# An antibody Fv against a Veillonella CoA-binding protein

This site posed a mixed chemical problem. Lysines and asparagines, which need charged or hydrogen-bonding partners, lay beside valines, prolines and a phenylalanine, which offer nonpolar surface. The target was a CoA-binding protein from Veillonella montpellierensis, possibly a single domain of it, and the binder was an antibody Fv. Every structure and every verdict on binding here came from computation, with nothing measured by experiment.

Target sequence: MTIEEALKKDVVWAVLGATPKENKFGFKLYKRLKSYGYEVYPVNPNAEQVDGDICYSTLTDIPKVVDIVNVVVPEQVGVAAMSECEKLGISTVWLQPGADTDAVINAAKERNINVIIDCVLVQLP

Starting design: VH: EVQLVESGGGLVKPGGSLKLSCAASGFDDDDETLSWVRQTPEKRLEWVAMIDSEYGASYYPDSVKGRFTISRDNAKNTLYLQMSSLRSEDTAMYYCARGADDDAILYWGQGTLVTVSS VL: DIQMTQSPASQSASLGESVTITCLASQTLEEFFAWYQQKPGKSPQLLIYAADERADGVPSRFSGSGSGTKFSFKISSLQAEDFVSYYCQQSTFSRTTFGGGTKLEIK

Structure prediction before any mutation:
């Protein structure tokens, strides 16, 4: 899946690392995708809601098939998420700047997960 | 009134170790990113350690990774920087720092000087 | 890693003039850009965050702008206390990079 394909409006997103704190990167990413009309689900085990929407503790808890995971979490959380993506059949991840460590990239590639390294906020101004 | 006060700086030989402390007071919100930033004799500012508020994860640049460890004790409202295998290029003023917005540093301590010299 | 080029390294100007300081980033990060002032013997102080938002208590003569890889910081109507050092900063959620600094000197 290319960047152009990922930005098609029928793609279902999750934001792993979404947060209710409005001044944080994870909030801005979630809000931006939602404001452009994407179906997007926030994932953060430490939050009950993000921007007034139900927040899920894990990718597995999302009640919909997710096409792309936008990753904005620490390395260890990102690596673990690649195993979860594999189990769920999620074959594309979008790594934000700072989430794109070698360990996360390698964990995705070992599981045949396609990796996009870019910033959603730049692609959706 | 928000305050960050660093201590533990001093003169140390190459290869030595030092533990810096930062006492924090006056904060109403415990959910901010905490970091250490150093200023070299050439006046360059360099980030050297960060601990995030969301996951408690620690981050380091390659220049100090494996040598420096950031930690905090929330009961004491204290941030630490354990430095080991010190080199002459680690000579700097070390600031404790706390964000008030995503990646912006609003609160800086006064700094504590570390000199690494034979 | 993010690379930052701050220019000029030093600048002379007179009271009442305007100056502009520029930072070029190696990567596009629109909303995570800040500017700091540092007086001699003091720690840095935040002036601008989110590229163009003034921190509380910062005079309106200080402004920031920019997007993509190019960010600018402007001081209008320079006052005597403004002849100090300035630093830009860009961050991701897990990494922070500062520019090399600009020393502003009175002519």
């Amino acid at each position: 899946m290319t960047i152009e394909e990922a930005l098609k409006k029928d793609v279902v997103w999750a934001v792993l690392g979404a947060t209710p704190k409005e001044n944080k990167f994870g909030f801005k990413l979630y809000k931006r995708l939602k404001s452009y009309g994407y179906e997007v689900y926030p994932v953060n085990p430490n939050a009950e809601q993000v921007d007034g929407d139900i927040c899920y503790s894990t990718l597995t808890d999302i009640p919909k098939v997710v096409d792309i995971v936008n990753v904005v979490v620490p390395e260890q959380v990102g690596v673990a998420a690649m195993s979860e993506c594999e189990k769920l059949g999620i074959s594309t991840v979008w790594l934000q700047p700072g989430a794109d460590t070698d360990a996360v990239i390698n964990a995705a590639k070992e599981r045949n997960i396609n990796v996009i390294i870019d910033c959603v906020l730049v692609q959706l101004p | 009134e928000v305050q960050l006060v660093e201590s533990g700086g001093g003169l140390v030989k190459p290869g030595g170790s030092l533990k810096l402390s930062c006492a924090a007071s006056g904060f109403d919100d415990d959910d901010e990113t905490l970091s250490w930033v150093r200023q070299t004799p050439e006046k360059r500012l360099e980030w050297v350690a960060m601990i995030d508020s969301e996951y408690g994860a620690s981050y380091y640049p390659d220049s100090v990774k494996g040598r420096f460890t950031i930690s905090r004790d929330n009961a004491k409202n204290t941030l630490y920087l354990q430095m080991s295998s010190l080199r002459s290029e680690d000579t700097a003023m070390y600031y404790c720092a706390r964000g008030a917005d995503d990646d912006a540093i609003l609160y800086w301590g006064q700094g504590t000087l570390v000199t690494v010299s034979s | 890693d993010i690379q930052m080029t701050q220019s000029p390294a030093s600048q002379s100007a007179s009271l009442g003039e305007s100056v502009t300081i520029t930072c070029l980033a190696s990567q596009t990060l629109e909303e995570f850009f800040a500017w700091y002032q540092q007086k001699p013997g003091k720690s840095p102080q935040l002036l601008i965050y989110a590229a163009d938002e003034r921190a509380d208590g910062v005079p309106s003569r200080f402004s920031g702008s920019g997007s993509g890889t190019k960010f600018s910081f402007k001081i209008s109507s320079l006052q005597a206390e403004d002849f100090v050092s300035y630093y830009c900063q860009q961050s991701t959620f897990s990494r922070t990079t500062f520019g090399g600094g600009t020393k502003l000197e009175i002519k």

The prefixes H: and L: mark the binder's heavy and light chains, and target residues have no prefix. Numbering runs sequentially along each chain rather than by an antibody scheme. A script chose the substitutions, and each variant was built from, and compared with, the best design so far.

## H:Y55W, L:E30A and L:S94F

Computed binding went up with H:Y55W, L:E30A and L:S94F, and all three were kept. In CDR-H2, the larger ring of H:W55 retained the tyrosine's packing on V73, P74 and V77 and also reached N44 and P45. In CDR-L1, H-bonding glutamate had found no steady partner at L:30, whereas alanine lay against L121. In CDR-L3, L:F94 traded serine's hydrogen bond to the G98 backbone for packing on P74. Added nonpolar contact plausibly outweighed a lost H:E54–K21 salt bridge, though no single substitution could be credited.

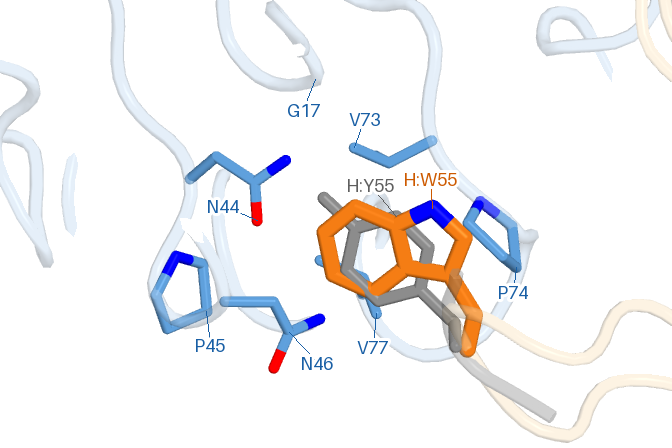
H:Y55W near N44, P45, V73, P74 and V77, with the old side chain gray, the new one orange and target residues blue. These views use one predicted model apiece and draw its polar contacts as dashes; the discussion ignores those that don't recur across predictions.

## H:G99N and L:F93P

Predicted affinity rose with H:G99N and L:F93P, which were both carried forward. Neither residue at H:99, in CDR-H3, contacted the target steadily. L:F93 had spread over V72, V73, P74, G98 and A99 and made a backbone hydrogen bond with P97. Proline packed only on F25 and V72, but neighboring L:F94 gained V72 and V73. A smaller, more rigid residue may have let that ring settle in.

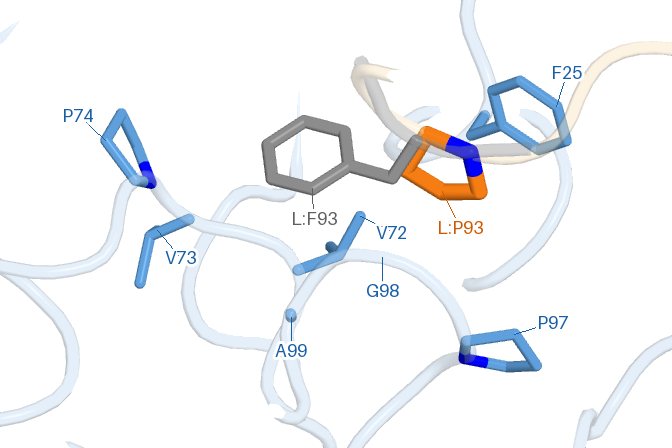
L:F93P with F25, V72, V73, P74 and P97.

## L:F32N

L:F32N left computed binding about level and was not adopted. The CDR-L1 phenylalanine had rested on the helical residues F25, K28 and L121, while asparagine kept only F25. The L:E31–R32 salt bridge also disappeared, and one formed between H:D31 and K21. Despite its broad contacts, this ring seemed dispensable.

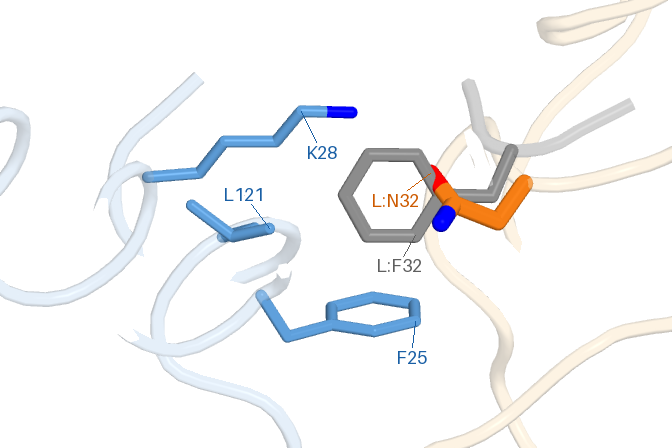
L:F32N beside F25, K28 and L121.

## H:D31T

Predicted affinity held steady with H:D31T, so the aspartate stayed. Both side chains at this CDR-H1 position only grazed K21. An acid so loosely engaged with a lysine probably had little to contribute.

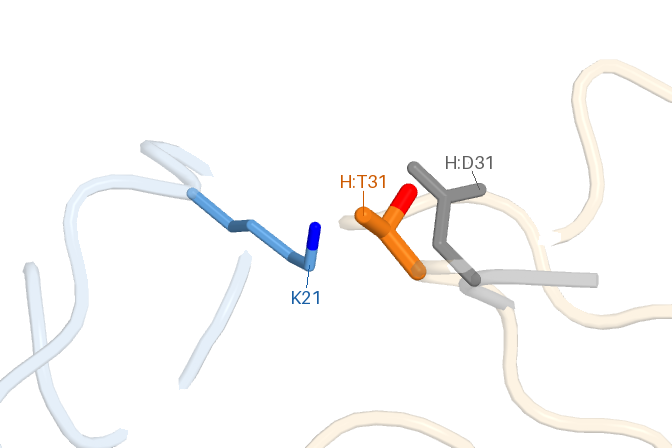
H:D31T next to K21.

## L:S91D, L:F94L and L:R95S

The CDR-L3 combination of L:S91D, L:F94L and L:R95S was inferior by the score and was dropped. Leucine at L:94 lay on G98 and A99 instead of V72 and V73. Aspartate at L:91 brushed F25 as serine had, putting a charge near a nonpolar ring, and L:S95 lost arginine's faint contact with G98. Leaving the valines was a plausible cost, which a new H:E32–K24 salt bridge did not offset.

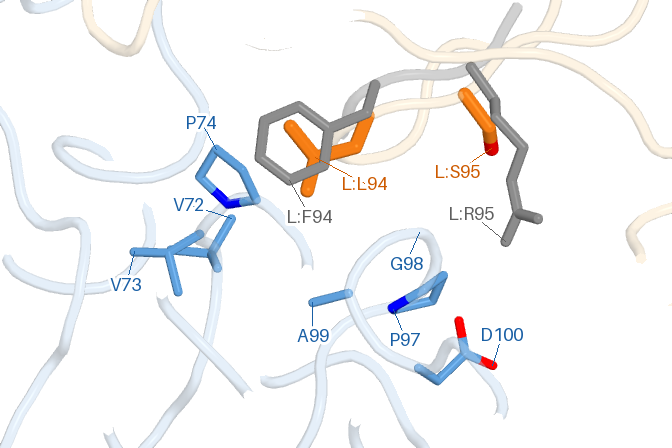
L:F94L and L:R95S with V72, V73, G98 and A99.

## H:E54P and L:S91Y

With H:E54P and L:S91Y, the Fv was predicted to bind more weakly, and neither was kept. The CDR-H2 glutamate had hydrogen-bonded to T19 and N44. Proline, with no polar side chain, preserved only the backbone bond to N46, which may explain the decline. L:Y91 found no steady partner, and contacts with K21, K24 and R32 shifted elsewhere.

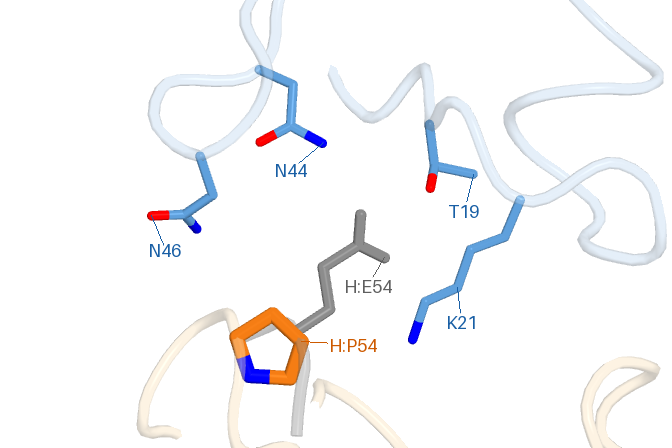
H:E54P among T19, K21, N44 and N46.

## H:W55L, L:F32A and L:S91W

Computed binding went down with H:W55L, L:F32A and L:S91W, and the variant was set aside. Leucine held none of tryptophan's contacts from N44 and P45 across to V77. L:A32 kept only F25, and L:W91 hardly met that residue despite its bulk. Since an earlier replacement of L:F32 had been tolerated, the missing H:W55 ring was a likelier cause, although crowding at L:91 remained possible.

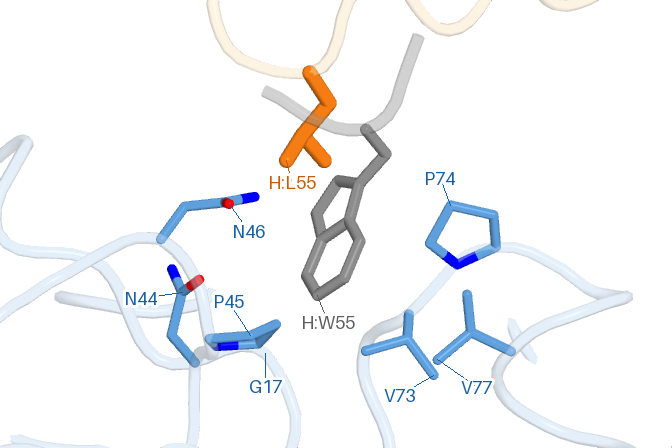
H:W55L with N44, P45, V73, P74 and V77.

## H:D101G and L:R95S

H:D101G with L:R95S scored about even, leaving the best design so far in place. In CDR-H3, glycine gave up aspartate's packing on N23 and its salt bridge with K28, while L:S95 made no steady contact. H:D102 also let go of K28 but settled against K24 and F25, hydrogen-bonding to the F25 backbone. That rearrangement may have compensated.

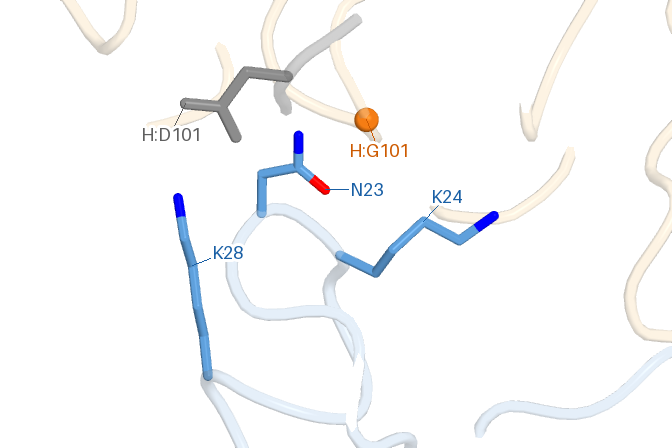
H:D101G near N23, K24 and K28.

## L:R95S

Alone, L:R95S made no real difference to predicted affinity and was not retained. The arginine's light touch on G98 vanished, and H:D102 switched its salt bridge from K28 to K24. This suggested that the earlier loss with L:S91D, L:F94L and L:R95S had come mainly from positions L:91 or L:94.

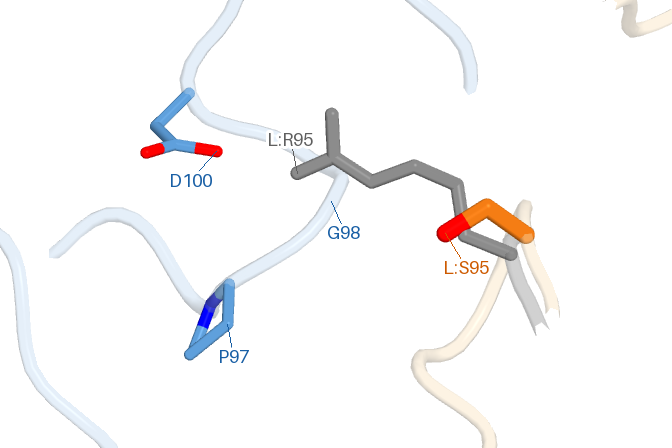
L:R95S beside P97, G98 and D100.

## L:L29F and L:F94N

Predicted affinity fell with L:L29F and L:F94N, so both were discarded. In CDR-L1, L:F29 packed on P97, where leucine had only skimmed V122. L:N94 replaced packing on V72 and V73 with hydrogen bonds to the backbones of V73 and G98. An amide is costly to strip of water, and those bonds may have been a poor exchange for covering the valines.

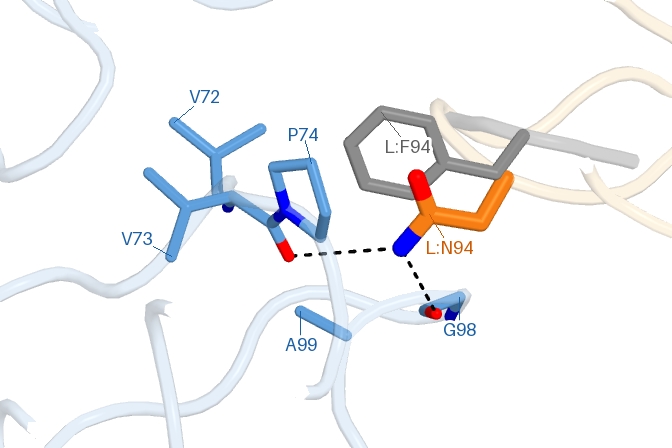
L:F94N with V72, V73, P74 and G98.

## H:E54Y and L:F94N

Computed binding dropped sharply with H:E54Y and L:F94N, and the pair was rejected. Tyrosine packed on T19 and N44 and still hydrogen-bonded to N44, but lost the bonds to T19 and N46. Next door, H:W55 gained G17 and slipped off V77. This time L:N94 had no steady contact at all. Disturbing the polar loops and uncovering the valines together could account for the size of the drop.

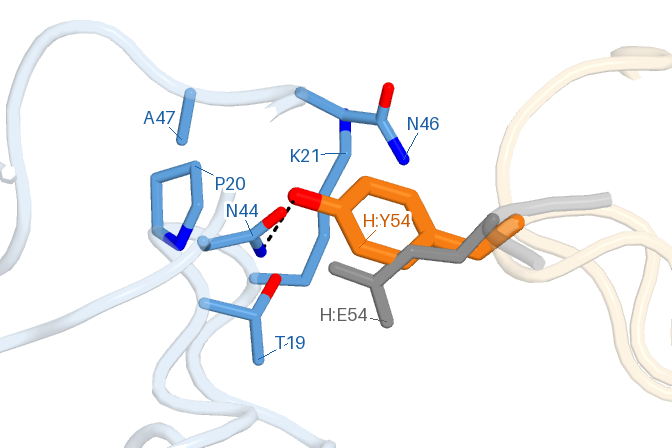
H:E54Y among T19, K21, N44 and N46.

## H:D102N and L:E31N

The variant with H:D102N and L:E31N was predicted to bind more tightly and became the best design so far. H:N102 replaced the K28 salt bridge with a hydrogen bond to the same lysine and added a backbone-to-backbone bond with N23. L:N31 lost glutamate's salt bridge to R32, and L:F32 came off L121. Exposed salt bridges often contribute little, and a neutral amide may have fitted better beside the acidic H:D101, but the two effects were not separated.

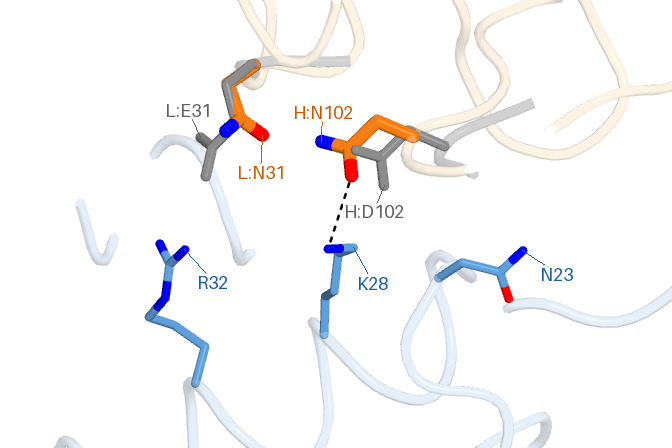
H:D102N and L:E31N with N23, K28 and R32.

## H:A57S, H:N102D and L:A55V

Together, H:A57S, H:N102D and L:A55V were expected to reduce affinity and were not kept. Serine at H:57 packed on P74 as alanine had, and L:55, in CDR-L2, stayed out of steady contact. The restored H:D102 kept the N23 backbone bond but left K28, forming a salt bridge with K24 and both packing on and hydrogen-bonding to F25. These richer contacts did not explain the decline.

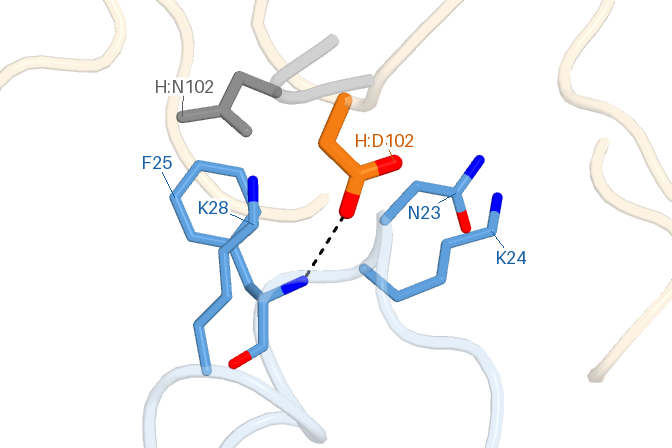
H:N102D near N23, K24, F25 and K28.

## L:Q27W and L:F94I

L:Q27W with L:F94I lowered computed binding and was abandoned. The CDR-L1 tryptophan only grazed P97, like the glutamine before it, and I117. Isoleucine at L:94 packed on G98 instead of V72, V73 and P74. As with leucine, being nonpolar appeared insufficient without the reach and flat face of a ring.

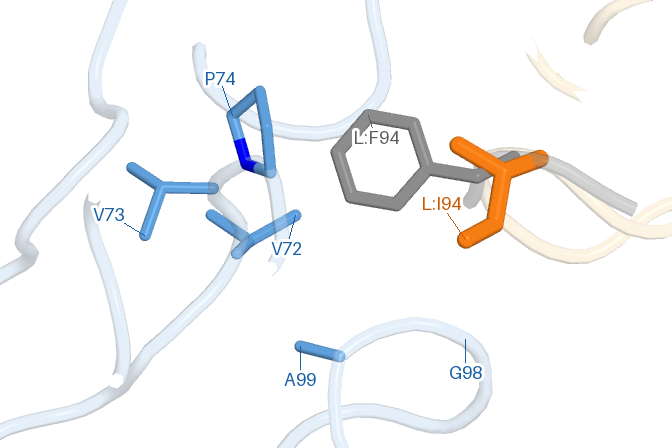
L:F94I with V72, V73, P74 and G98.

## H:N102D and L:L29I

H:N102D combined with L:L29I proved inferior by the score, so H:N102 and L:L29 stayed. Isoleucine skimmed V122 just as leucine had. Aspartate again engaged K24 and F25, this time losing the bonds to both N23 and K28. H:D101 lost those partners too, and H:A57 left P74. With so little changed at L:29, this strengthened the case for asparagine at H:102.

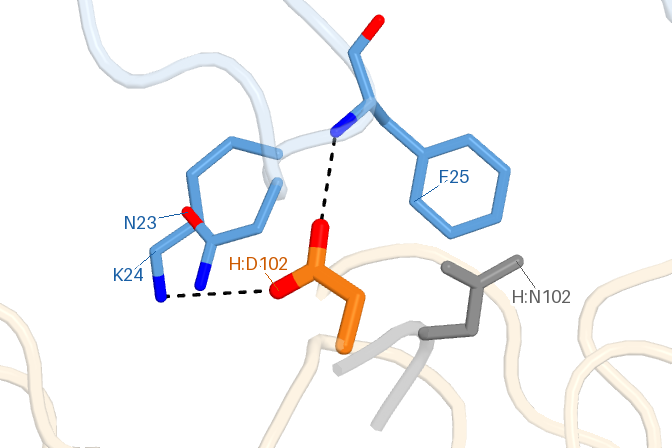
H:N102D beside N23, K24 and F25, with the old binder laid onto the new pose.

## H:G56D

Predicted affinity was essentially unchanged by H:G56D, and glycine was retained. Neither residue at this CDR-H2 position contacted the target steadily, so the added charge had no evident partner.

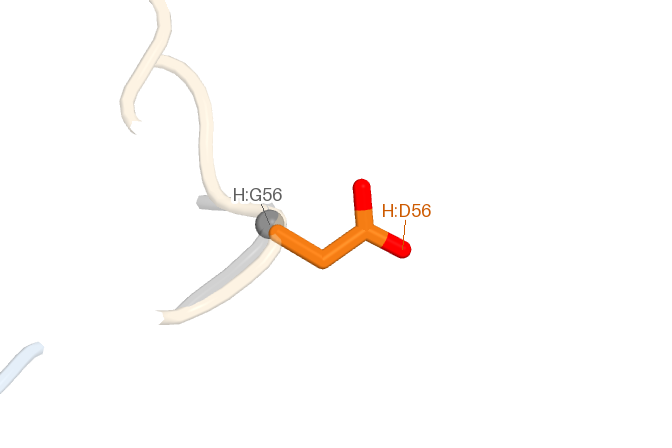
H:G56D, with no target residue close enough to be drawn.

## H:T33D

On its own, H:T33D was expected to enhance affinity, and it was adopted. The CDR-H1 threonine had only brushed K24, whereas aspartate formed a salt bridge with it. H:D52 also paired with K24, and H:E54 with K21. An acid placed directly at this lysine seemed to help organize the surrounding charges.

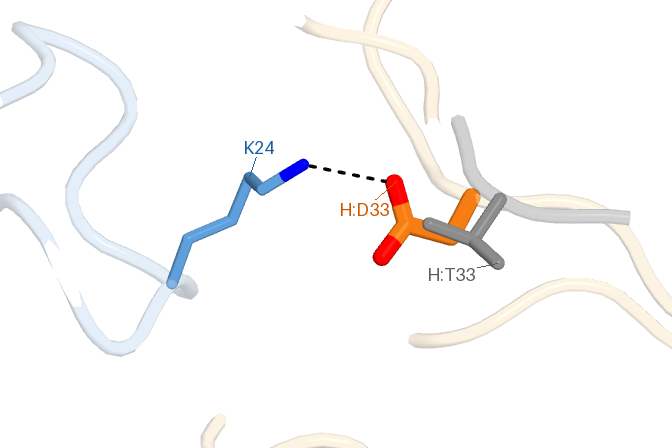
H:T33D next to K24.

## The final design

The best design overall carried H:T33D, H:Y55W, H:G99N, H:D102N, L:E30A, L:E31N, L:F93P and L:S94F. Its computed binding was far above that of the start, and its interface was predicted with confidence.

Final design: VH: EVQLVESGGGLVKPGGSLKLSCAASGFDDDDEDLSWVRQTPEKRLEWVAMIDSEWGASYYPDSVKGRFTISRDNAKNTLYLQMSSLRSEDTAMYYCARNADNDAILYWGQGTLVTVSS VL: DIQMTQSPASQSASLGESVTITCLASQTLANFFAWYQQKPGKSPQLLIYAADERADGVPSRFSGSGSGTKFSFKISSLQAEDFVSYYCQQSTPFRTTFGGGTKLEIK

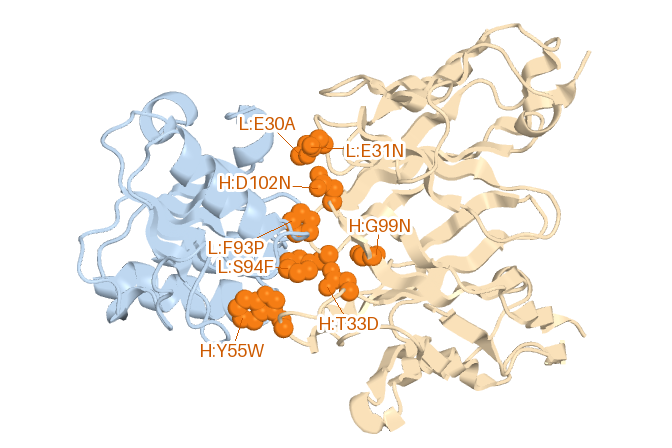
The whole final complex, with the target pale blue, the binder pale orange and side chains that differ from the start as orange spheres.

## What this target wants from a binder

The predictions favored aromatic cover on both sides of V73 and P74: tryptophan at H:55, spanning N44 and P45 to V77, and phenylalanine at L:94, reaching V72 with the compact L:P93 beside it. Small, nonpolar L:A30 accompanied these at L121.

On the polar side, they favored acids with definite partners: H:D33 and H:D52 at K24, and H:E54 at T19, K21 and N44. At H:102 they leaned toward a neutral amide, bonding to K28 and, through its backbone, to N23. Of the retained substitutions, only H:T33D was tested alone, so the other preferences remained inferences.

The choices to avoid, each seen only in combinations, were aliphatic or amide residues at L:94, leucine at H:55, proline or tyrosine at H:54, a return to aspartate at H:102, and acidic or bulky residues at L:91. Positions H:31, H:56, H:101, L:32 and L:95 tolerated change with little predicted effect on binding, making them the likeliest places to have room for variation.